User: The target is a non-heme iron oxygenase ferredoxin subunit from Actinomycetota. Its site mixes strand edges and valines with many charged side chains, so a partner must cover greasy surface without stranding polar groups away from water. How does this 66-residue minibinder meet it?

Target: MGADQVERGDVVEVRVDGCQLAIVRTQGDAYFAMDALCTHGRANLAEGFVDGDEIECPKHNGRFNVATGEAVAHPAKVSVRTHPCQVRDGRVEVQL

Starting binder: DLYLNARAVTRRPGPDGSGDWVRLELYMEGMDESELRRLLRLRRRRKRRRRRRRRRRRAKKKKKKQ

Here is the predicted structure of the unmutated complex.
Amino acid sequence: MGADQVERGDVVEVRVDGCQLAIVRTQGDAYFAMDALCTHGRANLAEGFVDGDEIECPKHNGRFNVATGEAVAHPAKVSVRTHPCQVRDGRVEVQL
Amino acid sequence: DLYLNARAVTRRPGPDGSGDWVRLELYMEGMDESELRRLLRLRRRRKRRRRRRRRRRRAKKKKKKQ
Repeated sequence: MGADQVERGDVVEVRVDGCQLAIVRTQGDAYFAMDALCTHGRANLAEGFVDGDEIECPKHNGRFNVATGEAVAHPAKVSVRTHPCQVRDGRVEVQL
Repeated sequence: DLYLNARAVTRRPGPDGSGDWVRLELYMEGMDESELRRLLRLRRRRKRRRRRRRRRRRAKKKKKKQ
């Protein structure tokens, strides 16, 4: 996956090794990988909205920190799993 | 709804017994890279449009409650 295939302030879904992941590129040009299914409502975070270092769930007001997966605002209560993510040779890599 | 596939291009063992580093490639059958970029832009525009509609509805609800 070319790193420039994700716009700044956006998120895309990838499916690899049976996992559904959301790949986030922040406005500050940092990359993060999270499980795509948010914990409180089974919504797809890849359809959500990136806002600074947080991602907003598309169906609920839940927000999560993209680096830690920590639930930031009610109604989100349980963290989302994150995966180490880096850009190498212009391509996104995720540790699974 | 757009559904994009990714596949592992390469795998490298992580240090310290952690999981494998997996290099990803986004693809759709029969689609080149420029077409894929165009598709991702359209998807982003759709999401932004849905966000604007959602924010307008929430602002109207707040105004009615005051």

Model: Nothing here comes from an assay; structures and binding effects alike are computed. The binder's second strand pairs with target V92, V94 and L96, while its basic helix runs past target D4, E7, D10, E47 and E56. Each round makes replacements in the best design so far, the template.

User: Would you expect V to L at position 22, with R to N at position 43, to help the binder engage?

Model: Yes, the pair is predicted to help, and this becomes the template. On the second strand, L22 keeps the backbone hydrogen bond to target V94, and its longer side chain reaches target L96. On the helix, N43 gives up arginine's salt bridge to target E47 and its hydrogen bonds to the target backbone. Neither replacement can be credited alone.

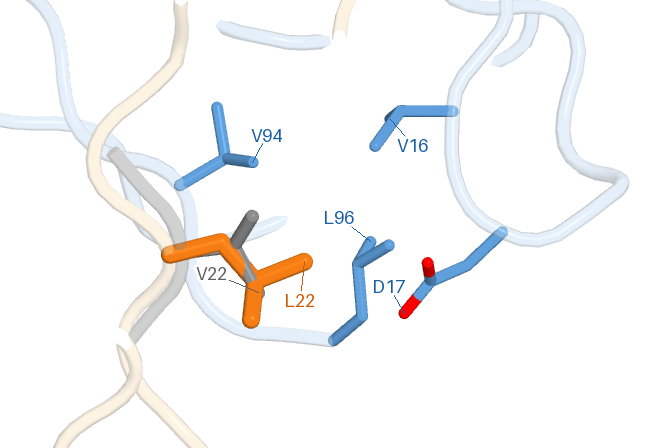
V to L at position 22, with the old side chain gray, the new one orange, and target V16, D17, V94 and L96 blue. The close-ups each come from a single predicted structure, whose polar contacts are dashed; the text goes by what most predictions agree on, which may be fewer bonds.

User: Does L to F at position 26 improve predicted binding?

Model: Yes, greatly, and it is carried forward. Leucine at this second-strand position touches target M1 and V14. Phenylalanine keeps V14, adds target G2 and V92, and forms a backbone hydrogen bond with M1. The larger ring probably fills this nonpolar patch more completely.

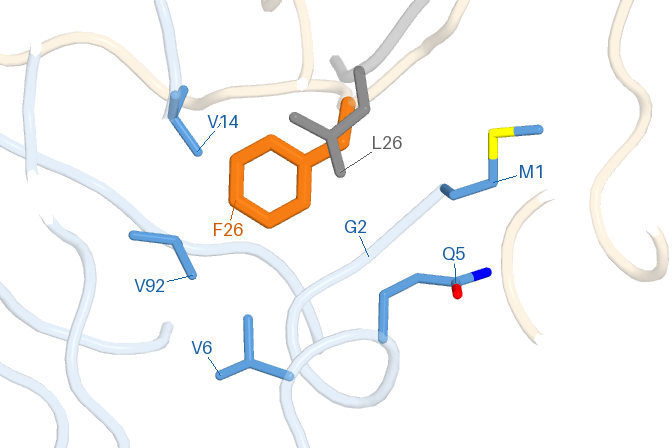
L to F at position 26, with target M1, G2, V14 and V92.

User: Is E to F at position 33 deleterious to binding?

Model: Yes, it is predicted to be deleterious, so the template stands. Both side chains reach target M1 from the helix, and phenylalanine removes a like-charge approach to target D4. However, binder R37 loses its salt bridge to D4 and binder F26 its backbone bond to M1, which may outweigh that relief.

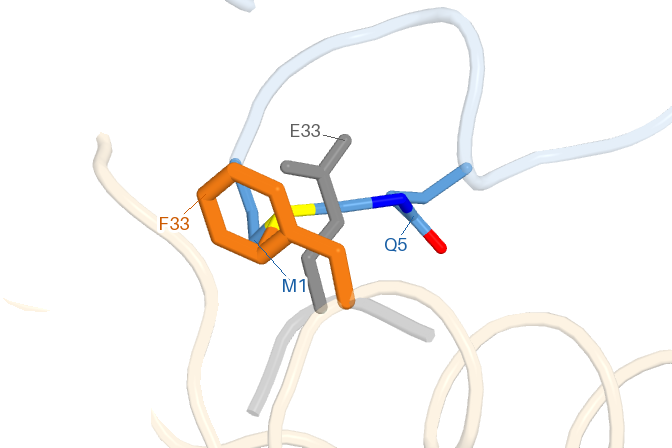
E to F at position 33, beside target M1 and Q5.

User: Is E to W at position 25 likely to make the binder stickier?

Model: No, predicted binding is about unchanged, and E25 stays. Glutamate on the second strand only grazes target M1 and R91, whereas tryptophan rests against both. That extra contact apparently adds little.

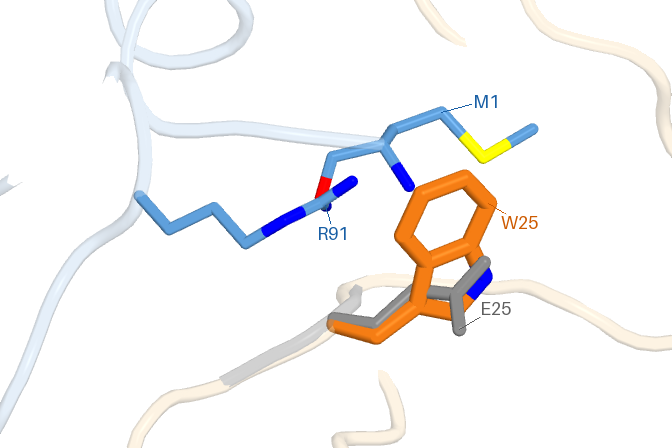
E to W at position 25, with target M1 and R91.

User: Comment on whether R to M at position 23, with K to E at position 47, favours binding.

Model: The pair strongly disfavours modelled binding and is dropped. On the strand, M23 lies against target R88, R91 and E93 but lacks arginine's salt bridges to D89 and E93. On the helix, lysine bridges to target D10 and bonds to the backbone of target V11 and A46; glutamate holds no lasting contact. Reversing a charge beside acidic surface is a plausible cause, though it is not isolated.

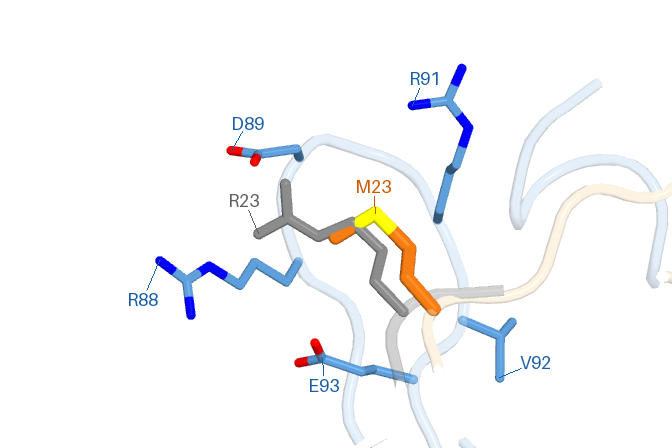
R to M at position 23, with target R88, D89, R91 and E93.

User: With D to S at position 32, does the variant bind less or more avidly than the template?

Model: About equally avidly, by prediction, so D32 remains. Either loop residue merely brushes target M1, suggesting little is at stake there.

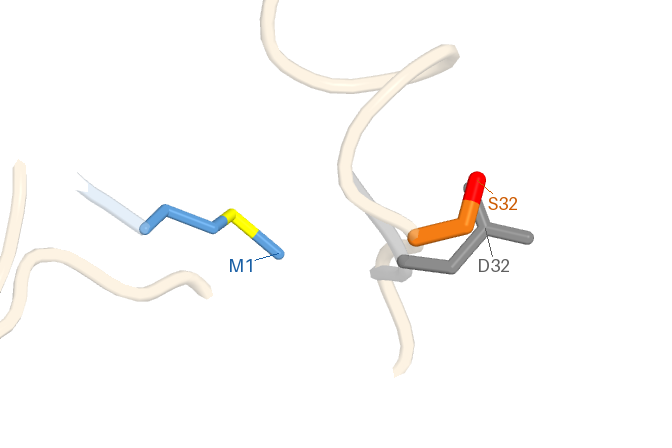
D to S at position 32, near target M1.

User: Would you expect R to K at position 12 to help engagement?

Model: No, computed engagement seems unaffected, and the template is unchanged. Arginine on the first strand forms a salt bridge with target E93 but also sits near positive target R88. Lysine makes no persistent contact, so the lost attraction and lost repulsion may cancel.

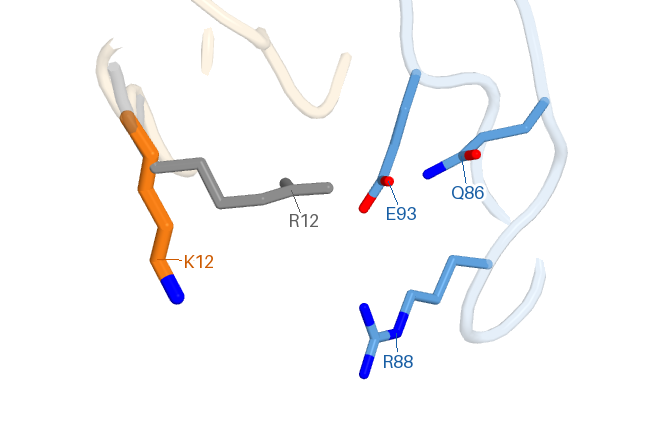
R to K at position 12, with target Q86, R88 and E93.

User: Does D to Q at position 1, with R to G at position 54, improve binding?

Model: No, the prediction is roughly neutral, and neither is kept. At the binder's tip, glutamine still touches target E47 without aspartate's like charge. In the helix, glycine forfeits the salt bridge to target E56 and bonds to the backbone of target C57 and P58. The effects could offset each other or both be small.

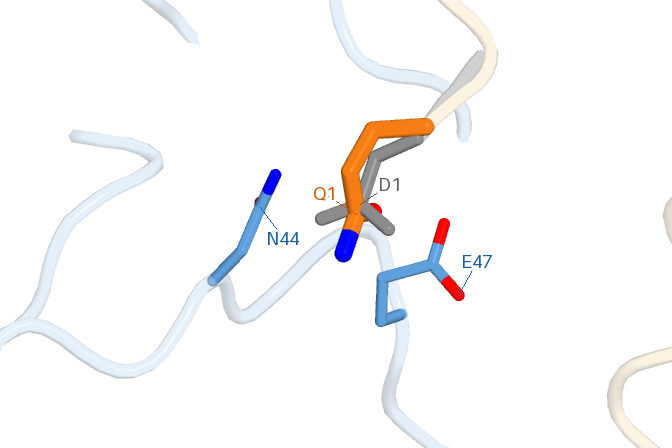
D to Q at position 1, with target N44 and E47.

User: Is L to K at position 2, with N to D at position 5, deleterious?

Model: Yes, severely so in the prediction, and both are discarded. Loop residue L2 skims target E13 and E47, while lysine finds no stable partner. On the first strand, N5 lightly meets target R15, while aspartate sits near negative target E13. Binder L4 also leaves target V12, so charge repulsion may be shifting the strand.

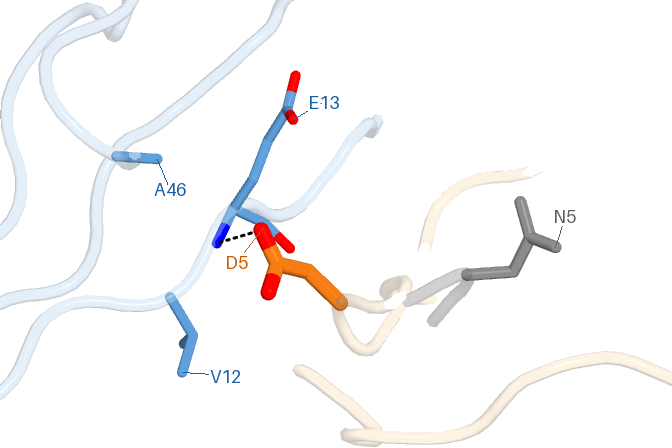
N to D at position 5, with the old binder overlaid on the new pose beside target V12, E13 and A46.

User: Is A to D at position 6 likely to make the binder stickier?

Model: No, it is expected to be far less sticky, so A6 stays. Both first-strand residues bond to the backbone of target R15 and touch target V16. A carboxylate against valine probably pays heavily for shedding water, and binder R11 also loses its salt bridge to target D17.

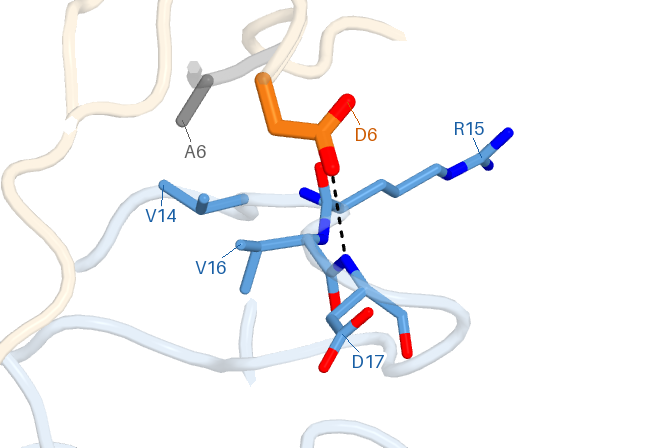
A to D at position 6, with target V14, R15, V16 and D17.

User: Comment on whether D to K at position 1, with W to R at position 21, favours or disfavours binding.

Model: It is predicted to do neither, and the template holds. Lysine removes the terminal like-charge contact with target E47 but scarcely reaches it. On the second strand, tryptophan spreads over target P84, Q86, E93, V94 and Q95, while arginine retains only E93. Better charge matching might compensate, but the contacts do not settle it.

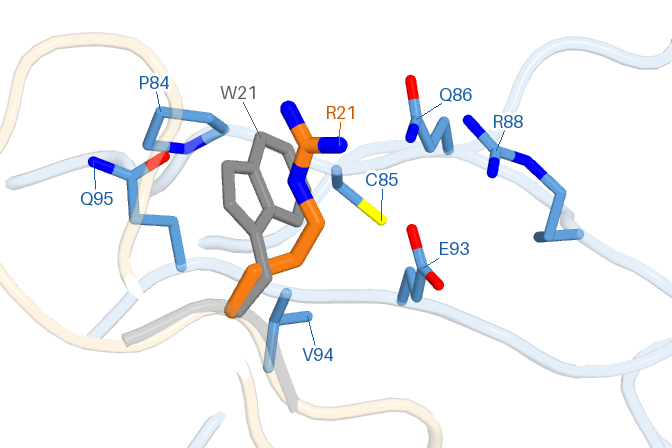
W to R at position 21, with target P84, Q86, E93, V94 and Q95.

User: With L to Y at position 40, is binding less or more avid than the template's?

Model: Much less avid, as modelled, so leucine is retained. From the helix, L40 nestles against target Q5 and V12. Tyrosine keeps V12 and hydrogen bonds to target D10 and the E7 backbone, but binder L4 loses its backbone pairing with target E13 and R15. The bulkier ring seems to displace the first strand.

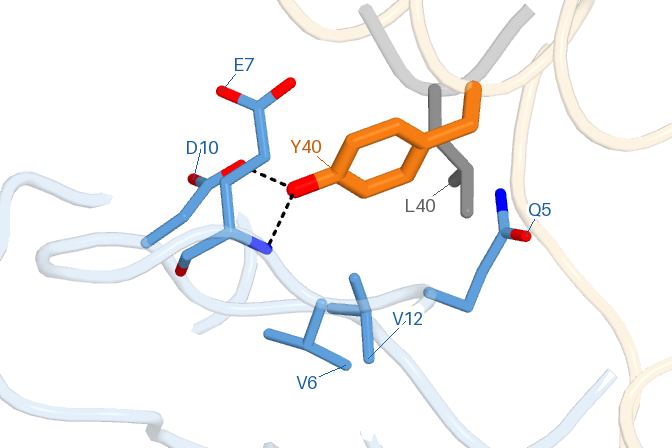
L to Y at position 40, with target Q5, E7, D10 and V12.

User: Would you expect A to V at position 6, with R to F at position 37, to help engagement?

Model: No, they are predicted to hinder it greatly, and neither is adopted. Valine adds target V14 to the V16 contact but loses alanine's backbone bond to target R15. On the helix, phenylalanine still touches target Q5 but cannot replace arginine's salt bridge to target D4. Either strand crowding or the missing charge could be responsible.

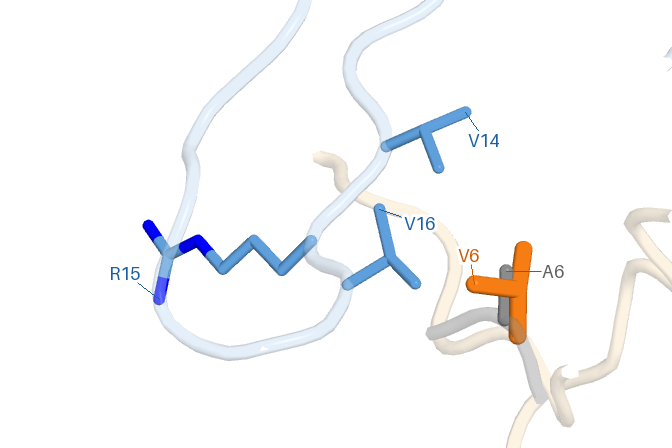
A to V at position 6, with target V14, R15 and V16.

User: Does L to N at position 24, with E to I at position 25, improve binding?

Model: No, computed binding is far worse, and the template stands. L24 pairs with the backbone of target V92 and touches target V94; asparagine instead hydrogen bonds to target R91. Position 25 moves from the fringe of target M1 and R91 onto target I23, V92 and V94. This suggests the second strand rearranges to bury isoleucine, disturbing its pairing.

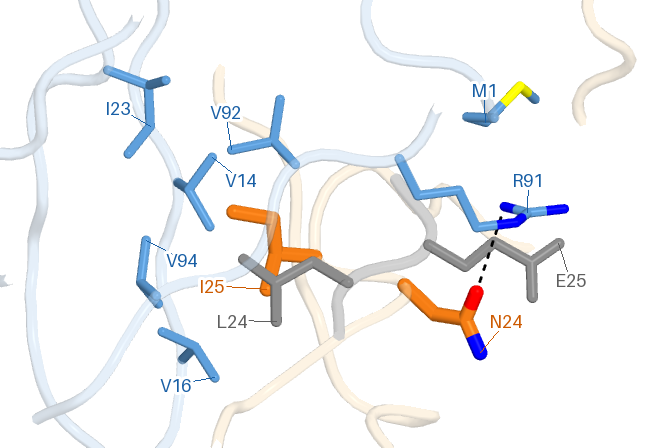
L to N at position 24 and E to I at position 25, with target I23, R91, V92 and V94.

User: Is Y to K at position 27 deleterious?

Model: Yes, it is predicted to be highly deleterious, so Y27 stays. This second-strand tyrosine hardly meets target M1, and lysine has no lasting contact, so direct contacts explain little. Neighbouring F26 loses its backbone bond to M1, hinting that tyrosine supports the binder's local shape.

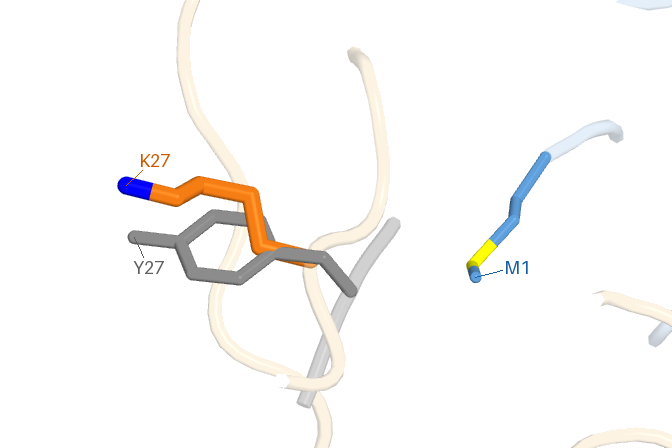
Y to K at position 27, near target M1.

User: Is R to L at position 23 likely to make the binder stickier?

Model: Yes, it is expected to be stickier, and it joins the template. Arginine bridges to target D89 and E93 but crowds positive target R88. Leucine lies against target R88, R91 and E93, probably using their hydrocarbon stems without repulsion. Methionine makes similar contacts, which casts suspicion on position 47 in that earlier pair.

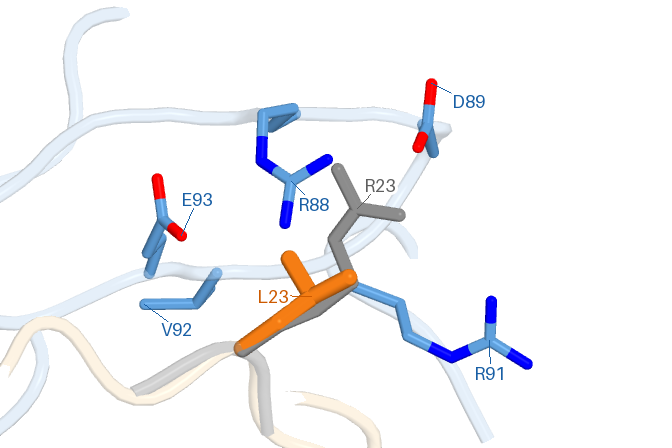
R to L at position 23, with target R88, D89, R91 and E93.

User: Comment on whether N to D at position 5, alone, favours binding.

Model: It strongly disfavours predicted binding and is rejected. Both residues only graze target R15, so their own contacts give no explanation. Binder L4 again leaves target V12, and binder D20 loses its backbone bond to target L96. Aspartate could thus account for the earlier loss alongside K2.

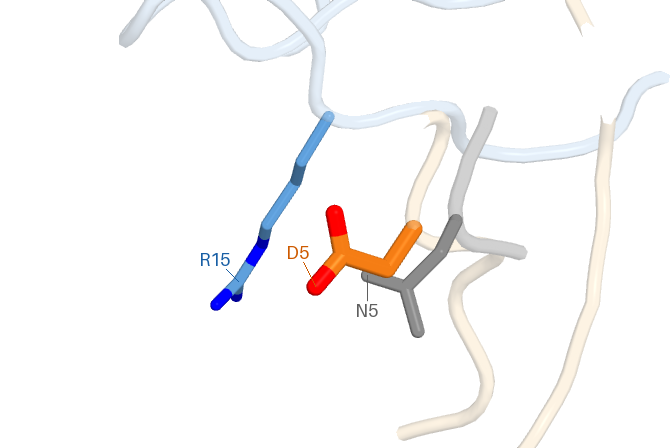
N to D at position 5, near target R15.

User: With L to F at position 23 and F to L at position 26, does the variant bind less or more avidly?

Model: Far less avidly, by prediction, so neither is kept. F23 retains target E93 but loses target R88 and R91. L26 keeps target M1 and V14 but loses target G2 and V92. This fits the earlier preference for a ring at 26, though position 23 may contribute.

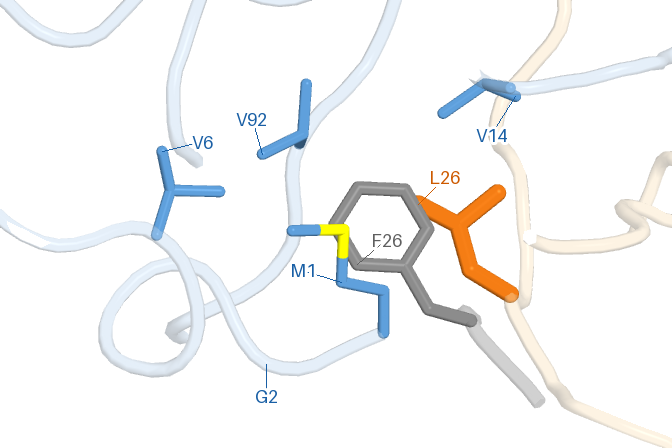
F to L at position 26, with target M1, G2, V14 and V92.

User: Which design comes out best, and what does this target want?

Model: The best carries V to L at position 22, R to L at position 23, L to F at position 26 and R to N at position 43. It is predicted to bind far better than the start, with a confidently modelled interface.

Best design: DLYLNARAVTRRPGPDGSGDWLLLEFYMEGMDESELRRLLRLNRRRKRRRRRRRRRRRAKKKKKKQ

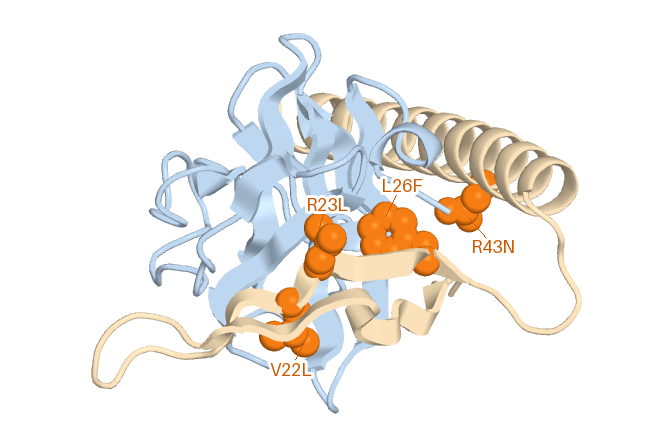
The final complex, with the target pale blue, the binder pale orange, and side chains differing from the start as orange spheres.

The predictions favour backbone pairing along both target edges: binder L4 and A6 with target E13 and R15, and binder positions 20, 22, 24 and 26 with target L96, V94, V92 and M1. On the binder, the clearest preferences are phenylalanine at 26 and leucine at 23. The favoured design also keeps small alanine at 6, neutral asparagine at 5, leucines at 22, 24 and 40, and tyrosine at 27. Basic helix residues, including R37 and K47, meet the target's acids.

The predictions argue against aspartate at binder positions 5 and 6, aromatic bulk at 33 and 40, lysine at 27 and, less certainly, a polar residue at 24 or an acid at 47. Above all, they favour side chains that add nonpolar contact while leaving the strand pairing intact.